Q: What is the target, and where does the binder sit?

A: It is a DUF4406 domain-containing protein from Lentisphaerota, possibly just one domain of it. The site is mostly helical, a hydrophobic stretch bordered by charged residues and loops. The binder has 67 residues and contacts it through two helices. All structures and binding effects here are computed, not measured.

Q: What are the sequences?

A: The target is: MKKPLFSKKDIVYIAGPVRGIPKKNAPKFLAVEKFLVETYGCKVLNPVRITDPHVARCHKGRKGKALQREYARHDIDLVFKSTAIFMMSGWDPSVGATAEYYLSRWLMLKIVHEYQLVP

The starting binder, our first baseline, is: MTREELLEKRRSVSGEAEEAWFEFYEAIAEAYESDSDYPDPGSDEEIDRRQEERFERMAERLDRLVE

Folding the sequences together gives this model.
């Protein structure tokens, strides 16, 4: 008997590669969110949907490292509010996803990798 | 202490955790930018060991926030 990877009580943060991918990989982040919600009934904290518009609205004019820190600050808040993290394929080379993975280890979140979904 | 109590305690330091986490993020970014050794197949264990060392430093700082 297999347990589902997530339950409807889970709050799942999505982490994955952004840099160097068209549209910052947003279509995949949104597709993963839809899949997780439809399959497991969990809540999803998706940085593409939440952080990206928030930072654009609230931190106009920031550049470089200052802007990077504002994205990171808001993403950290989402990870801290989560019960689980979903690691998209290709996360290893991503600085942001890697940092989020290790924070999730310290927070003792449930960690689920994309390859754990059915092949 | 229960897992839930520990998690709640760790969640309470979100605002204070930013600096420790960002320093960890910067250390990874510098390693990735300076490194021609990723994806060197002969160094995978060393890459992992260095990453765990960076994580341990961040975790020590975060642990102090919850003490």
């Amino acid at each position: 008997m297999k347990k589902p990877l997530f339950s409807k009580k889970d709050i799942v943060y999505i982490a994955g590669p952004v840099r160097g991918i068209p549209k910052k990989n947003a279509p995949k982040f949104l597709a993963v969110e839809k899949f997780l919600v439809e399959t497991y009934g969990c809540k999803v904290l998706n940085p593409v949907r939440i952080t990206d518009p928030h930072v654009a609205r609230c931190h106009k004019g920031r550049k470089g490292k200052a802007l990077q820190r504002e994205y990171a600050r808001h993403d950290i808040d989402l990870v801290f509010k989560s019960t689980a993290i979903f690691m998209m394929s290709g996360w290893d080379p991503s600085v942001g996803a890697t940092a989020e993975y290790y924070l999730s280890r310290w927070l003792m979140l449930k960690i689920v990798h994309e390859y754990q979904l059915v092949p | 202490m229960t897992r839930e109590e520990l998690l709640e305690k760790r969640r309470s330091v979100s605002g204070e955790a930013e600096e420790a986490w960002f320093e960890f993020y910067e250390a990874i970014a510098e390693a990735y930018e300076s490194d021609s050794d990723y994806p060197d197949p002969g160094s995978d264990e060393e890459i992992d060991r260095r990453q765990e060392e960076r994580f341990e430093r961040m975790a020590e700082r975060l642990d102090r926030l919850v003490e």

Q: True or false: p.Tyr25Met strengthens predicted binding. Binder Tyr25, in the first helix, rests against target Val95, Gly96 and Ala99.

A: False; predicted binding weakens. Methionine keeps Val95 and reaches Ala72 but leaves Gly96 and Ala99. A flat ring probably covers these small residues better.

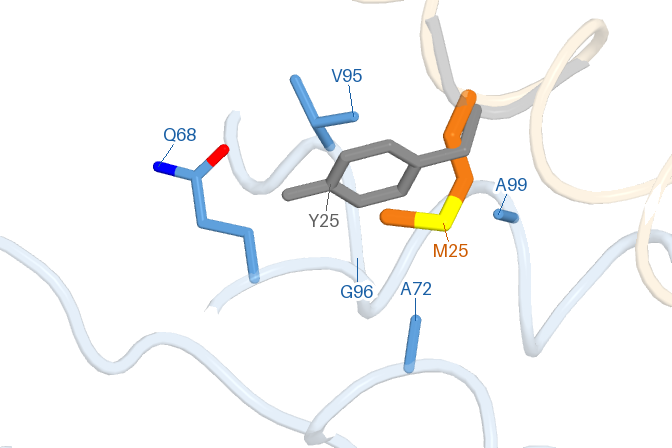
Mutant p.Tyr25Met near target Val95, Gly96 and Ala99, with the old side chain gray, the new orange and the target blue. The close-ups each come from a single predicted structure, whose polar contacts are dashed; the text follows the consensus of the predictions, so the two can differ.

Q: Second-helix Glu52 forms a salt bridge with target Arg105. Before I order p.Glu52Leu, is it expected to hurt?

A: Yes, badly, and no reliable pose emerges. Leucine cannot pair with arginine, so the lost charge is a likely cause.

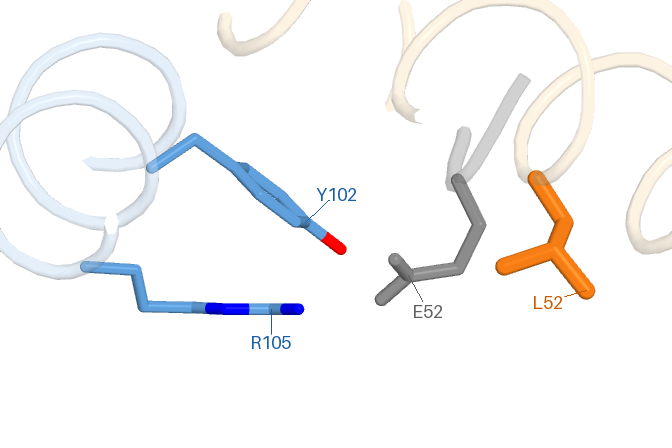
Mutant p.Glu52Leu, laid onto the baseline pose, near target Tyr102 and Arg105.

Q: First-helix Ile28 lies against target Val95, Thr98 and Ala99. Is p.Ile28Leu a help, a hindrance or neither?

A: A predicted hindrance. Leucine touches the same residues, so the contacts don't explain it; isoleucine's branching may simply fit better.

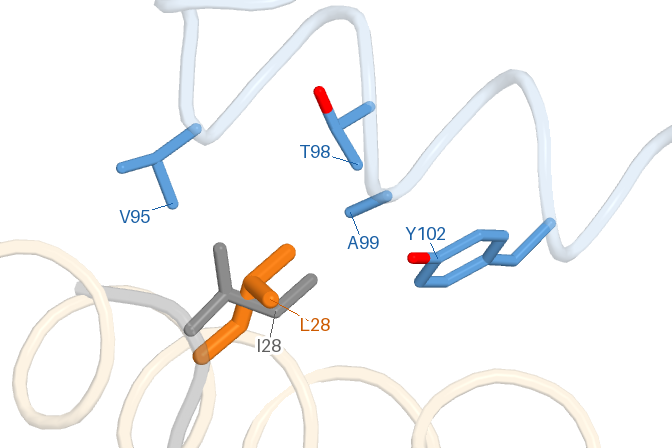
Mutant p.Ile28Leu near target Val95, Thr98 and Ala99.

Q: First-helix Trp21 contacts target Ala72, Ile76, Ala99 and Leu103, and hydrogen-bonds to Ala99's backbone. Which way does p.Trp21Tyr shift affinity?

A: Upward, in the prediction, so this mutant becomes the baseline. Tyrosine gives up Ala72 and the hydrogen bond but keeps the other hydrophobic contacts. The smaller ring may settle more easily among them.

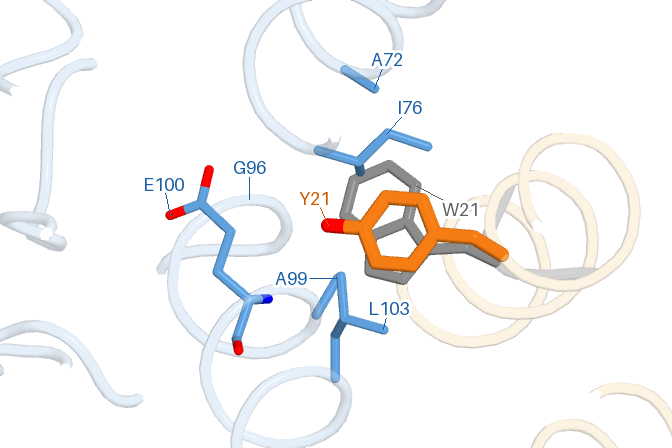
Mutant p.Trp21Tyr near target Ile76, Ala99 and Leu103.

Q: Second-helix Leu62 leans on target Trp106. True or false: p.Leu62Glu improves binding.

A: False; predicted binding is far weaker, and the binder has no dependable placement. A carboxylate is probably a poor replacement for hydrophobic cover on that ring.

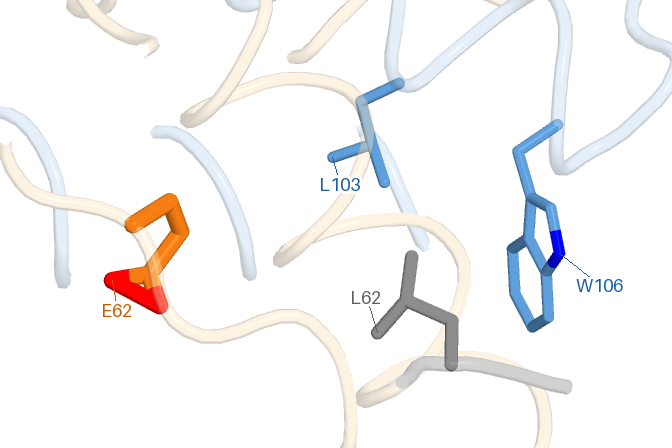
Mutant p.Leu62Glu, laid onto the baseline pose, near target Leu103 and Trp106.

Q: In the first helix, Leu6 touches target Met108, Ser14 touches Phe80, and Phe24 touches Ala99 and Tyr102. Would combining p.Leu6Tyr, p.Ser14Asp and p.Phe24Leu hurt?

A: Yes, predicted binding suffers greatly, and the pose is uncertain. Added bulk, a charge beside Phe80 or the lost ring could each contribute, but their effects cannot be separated.

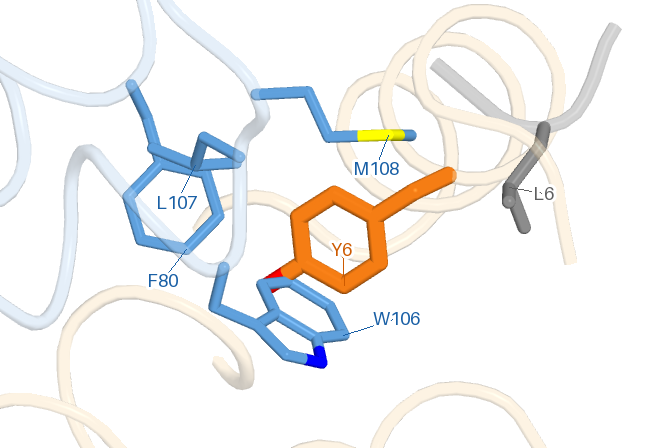
The p.Leu6Tyr change, laid onto the baseline pose, near target Trp106, Leu107 and Met108.

Q: What is your verdict on p.Leu6Lys alone, at that same contact with target Met108?

A: A predicted help, and the new baseline. Lysine still touches Met108, while binder Glu18 loses its salt bridge to target Arg73. The contacts don't explain the gain, though lysine may suit a partly exposed position.

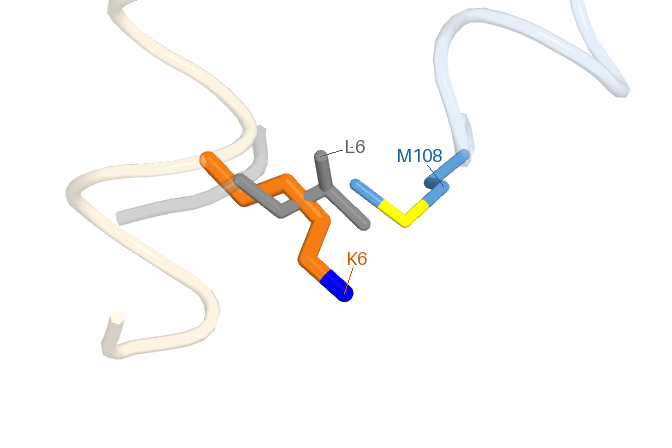
Mutant p.Leu6Lys beside target Met108.

Q: First-helix Arg11 hydrogen-bonds to the backbone of target Ser82. Which direction does affinity take with p.Arg11Tyr?

A: Sharply downward, as modelled. Tyrosine finds no lasting contact, and binder Arg10 loses its hold on target Trp106. Arginine's long, flexible reach probably helps anchor this end of the helix.

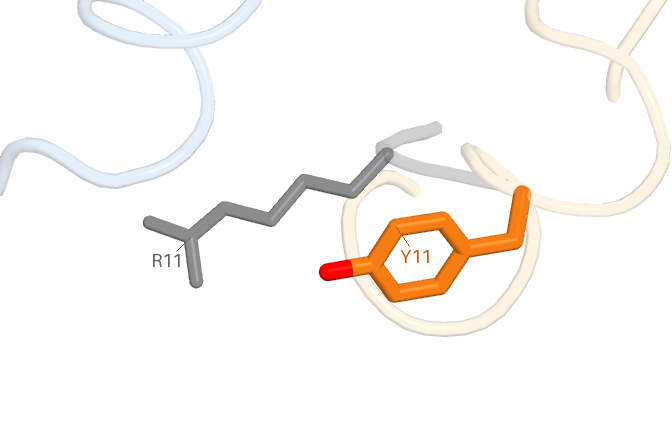
Mutant p.Arg11Tyr, with the old binder laid onto the new pose and no target residue near enough to draw.

Q: First-helix Arg10 touches target Trp106 and Met108 and hydrogen-bonds to Trp106's backbone. True or false: p.Arg10Val strengthens binding.

A: False; predicted binding weakens. Valine touches Phe80 and Trp106, but its side chain cannot make the bond. Binder Lys6 takes that over, apparently without compensating, and binder Arg11 lets go of target Ser82.

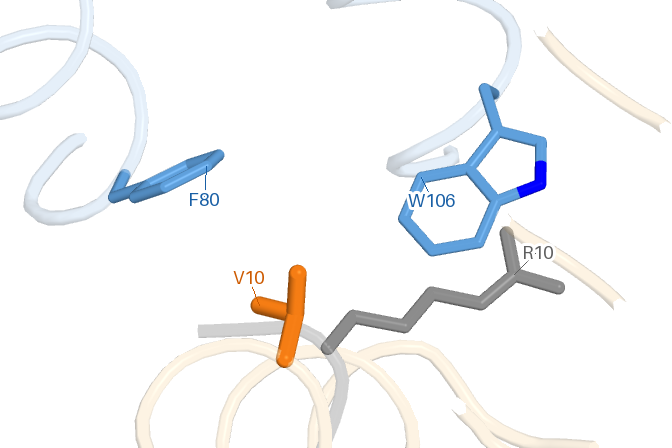
Mutant p.Arg10Val near target Phe80 and Trp106, with the old binder laid onto the new pose.

Q: Does p.Arg10Met, a longer replacement at those same contacts, do harm?

A: Yes, the predicted loss is large. Methionine touches only Trp106, and the neighbors rearrange much as with valine. Length apparently cannot substitute for arginine's hydrogen-bonding tip.

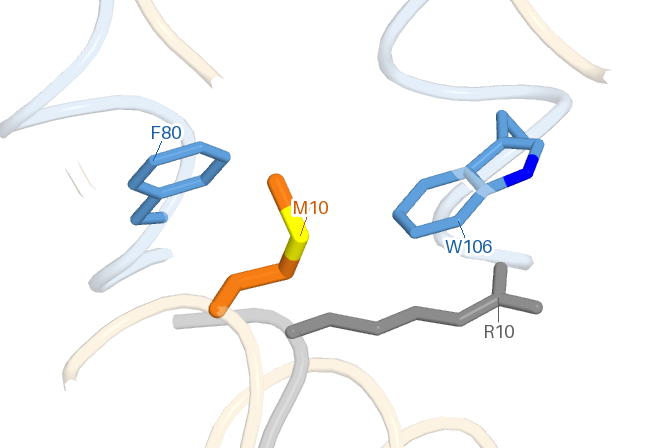
Mutant p.Arg10Met near target Phe80 and Trp106, with the old binder laid onto the new pose.

Q: Second-helix Phe55 nestles against target Tyr102, Arg105 and Trp106. Does p.Phe55Tyr help or hinder?

A: Neither, in the prediction, so the baseline stays. Tyrosine keeps those contacts and adds a hydrogen bond to Trp106's backbone. The shared ring probably does most of the work.

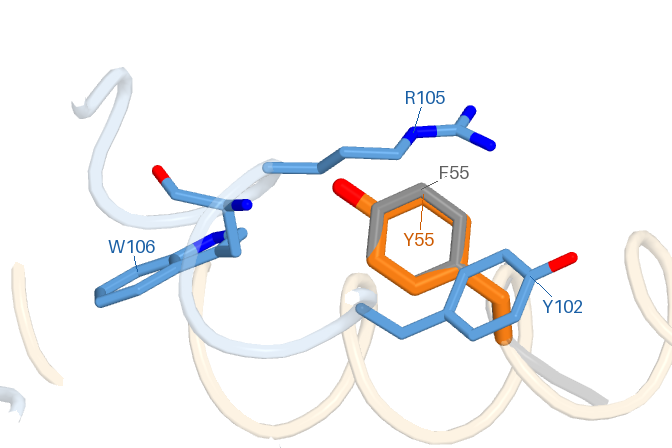
Mutant p.Phe55Tyr near target Tyr102, Arg105 and Trp106.

Q: First-helix Val13 touches target Trp106. Predict how p.Val13Ile moves affinity.

A: It likely drops. Isoleucine still meets Trp106, but binder Ser14 loses a hydrogen bond to target Asp77. Even one extra carbon may nudge the helix.

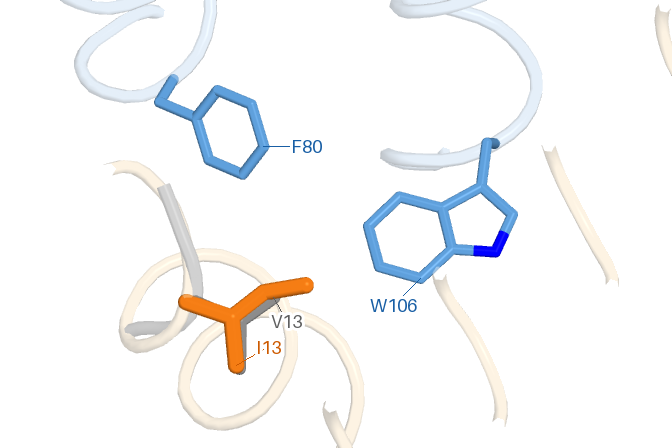
Mutant p.Val13Ile near target Phe80 and Trp106.

Q: In the first helix, Ala17 touches target Phe80 and Glu18 touches Arg73. Tyr32 contacts target Pro93 and Val95 and hydrogen-bonds to Thr98 and Asp92's backbone. True or false: p.Ala17Asp, p.Glu18Asp and p.Tyr32Phe together improve binding.

A: False; predicted binding is much weaker, and the pose shifts. Asp17 has no stable partner, Asp18 pairs with target Arg73, and Phe32 moves to target Thr98, Ala99 and Tyr102. A charge facing Phe80 and the missing hydroxyl are both suspects, but neither is isolated.

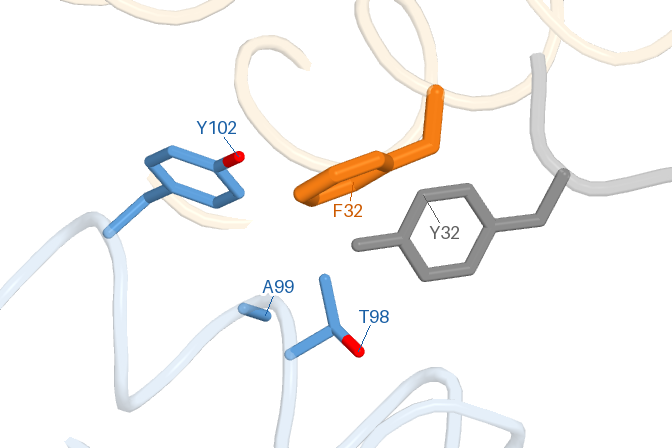
The p.Tyr32Phe change near target Thr98, Ala99 and Tyr102, with the old binder laid onto the new pose.

Q: Back at Val13 and its contact with target Trp106, would p.Val13Phe hurt?

A: Yes, severely, in the prediction. The ring only grazes target Phe80, while binder Ser14 loses its bond to Asp77 and binder Ala17 leaves Phe80. As with isoleucine, limited room is the likely problem.

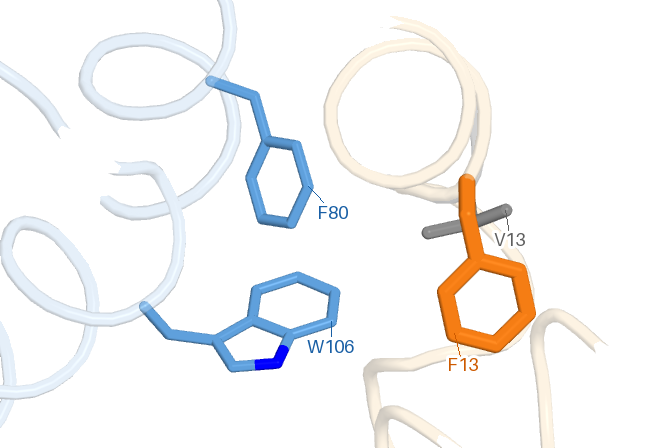
Mutant p.Val13Phe near target Phe80 and Trp106.

Q: Arg10 holds target Trp106 and Met108, first-helix Phe22 covers Arg69, Ala72 and Arg73, and Ile28 meets Val95, Thr98 and Ala99. What is the verdict on p.Arg10Leu, p.Phe22Leu and p.Ile28Leu together?

A: A predicted hindrance. Leu10 touches target Phe80 and Trp106 without the backbone bond, Leu22 loses Arg73, and Leu28 loses Val95. This fits the earlier losses at positions 10 and 28, without assigning blame to one change.

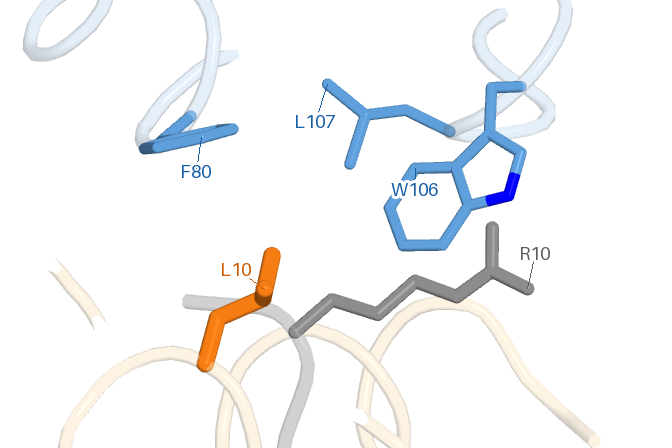
The p.Arg10Leu change near target Phe80, Trp106 and Leu107, with the old binder laid onto the new pose.

Q: In the first helix, Leu7 touches target Met108, Glu26 pairs with Lys65, and Tyr32 contacts Asp92, Pro93, Val95 and Thr98. Where does affinity go with p.Leu7Gln, p.Glu26Asp and p.Tyr32Lys?

A: It likely rises, and all three enter the baseline. Gln7 keeps its contact and adds hydrogen bonds to the backbone of target Leu107 and Met108. Asp26 switches its salt bridge to target Arg69, and Lys32 keeps tyrosine's partners except Thr98. The new backbone bonds may help, but the credit belongs to the set.

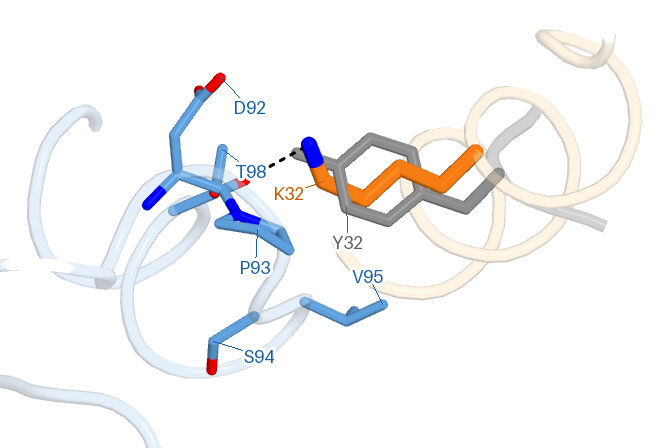
The p.Tyr32Lys change near target Asp92, Pro93 and Val95.

Q: Phe22 still covers target Arg69, Ala72 and Arg73. True or false: p.Phe22Leu alone strengthens binding.

A: False; predicted binding is essentially unchanged, so phenylalanine stays. Leucine loses Ala72 but lies along both arginines, suggesting that a ring is optional here.

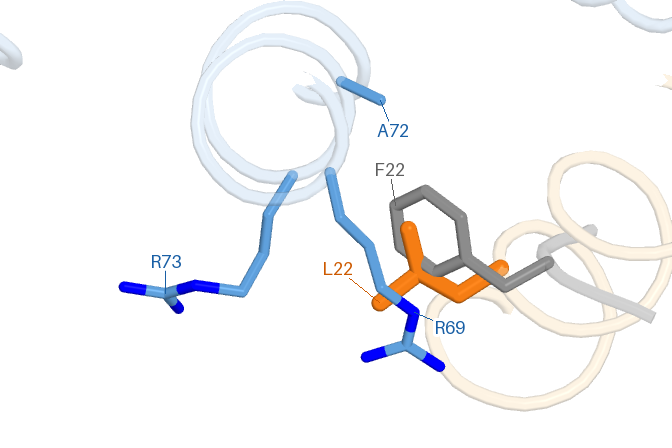
Mutant p.Phe22Leu near target Arg69, Ala72 and Arg73.

Q: Second-helix Met58 only brushes target Tyr102 and Leu103. Before I order p.Met58Arg, does it hurt?

A: Yes, predicted binding falls steeply, with no trustworthy pose. Such light contacts hardly explain that. Arginine may bring charge into a hydrophobic space or disturb the binder's own packing.

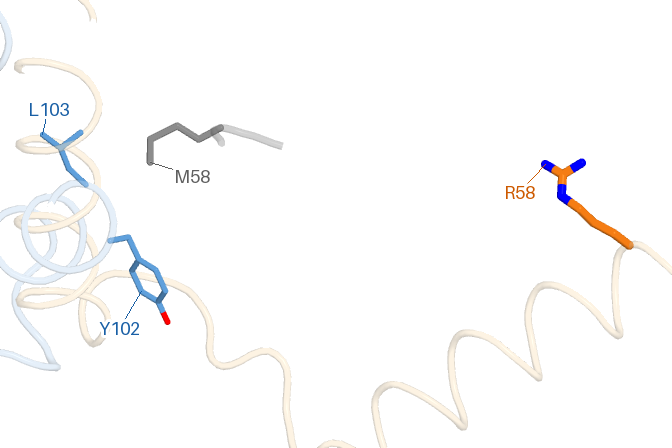
Mutant p.Met58Arg, laid onto the baseline pose, near target Tyr102 and Leu103.

Q: First-helix Glu18 again forms a salt bridge with target Arg73, but also lies near the like-charged Asp77. Is p.Glu18His a help or a hindrance?

A: Neither, as predicted, and the baseline stands. Histidine touches target Ile76 and hydrogen-bonds to Asp77. Losing the salt bridge and relieving the repulsion may roughly cancel.

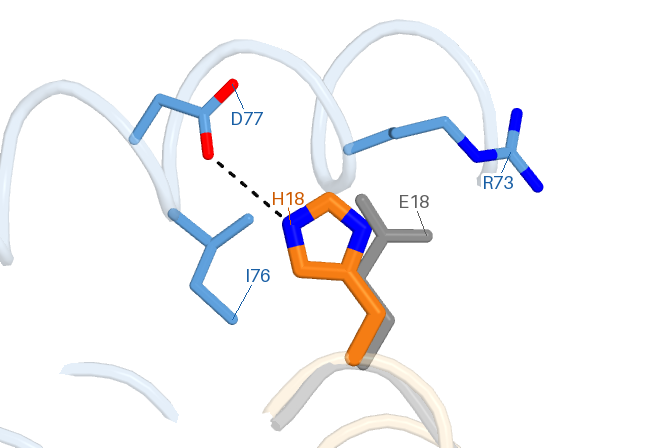
Mutant p.Glu18His near target Arg73, Ile76 and Asp77.

Q: Which design comes out best?

A: The one carrying p.Leu6Lys, p.Leu7Gln, p.Trp21Tyr, p.Glu26Asp and p.Tyr32Lys. Its predicted binding is far better than the start's, with a confidently modelled interface.

Its sequence is: MTREEKQEKRRSVSGEAEEAYFEFYDAIAEAKESDSDYPDPGSDEEIDRRQEERFERMAERLDRLVE

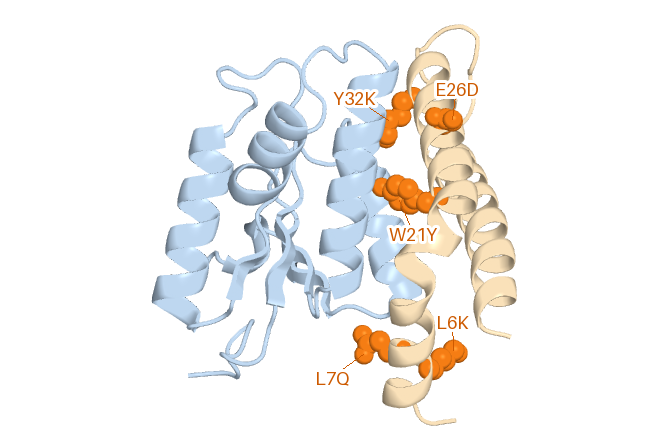
The final complex, with the target pale blue, the binder pale orange and the changed side chains as orange spheres.

Q: What does this target want from a binder?

A: The predictions favor closely fitted hydrophobic contacts with polar anchors around them. On the binder's first helix, that means Tyr21 against target Ile76, Ala99 and Leu103, Tyr25 and Ile28 beside target Val95, and a compact Val13 at target Trp106. On the second, they favor an aromatic ring at 55, with hydrophobic Met58 and Leu62.

The favored anchors are binder Arg10 and Arg11, bonding to the target's backbone, and Glu52, pairing with target Arg105. Binder Lys6 is preferred to leucine, while Gln7, Asp26 and Lys32 are supported only as a group. Positions 18 and 22 show some tolerance.

The predictions argue against enlarging position 13, putting charge at 58 or 62, and trading the anchors for hydrophobic side chains.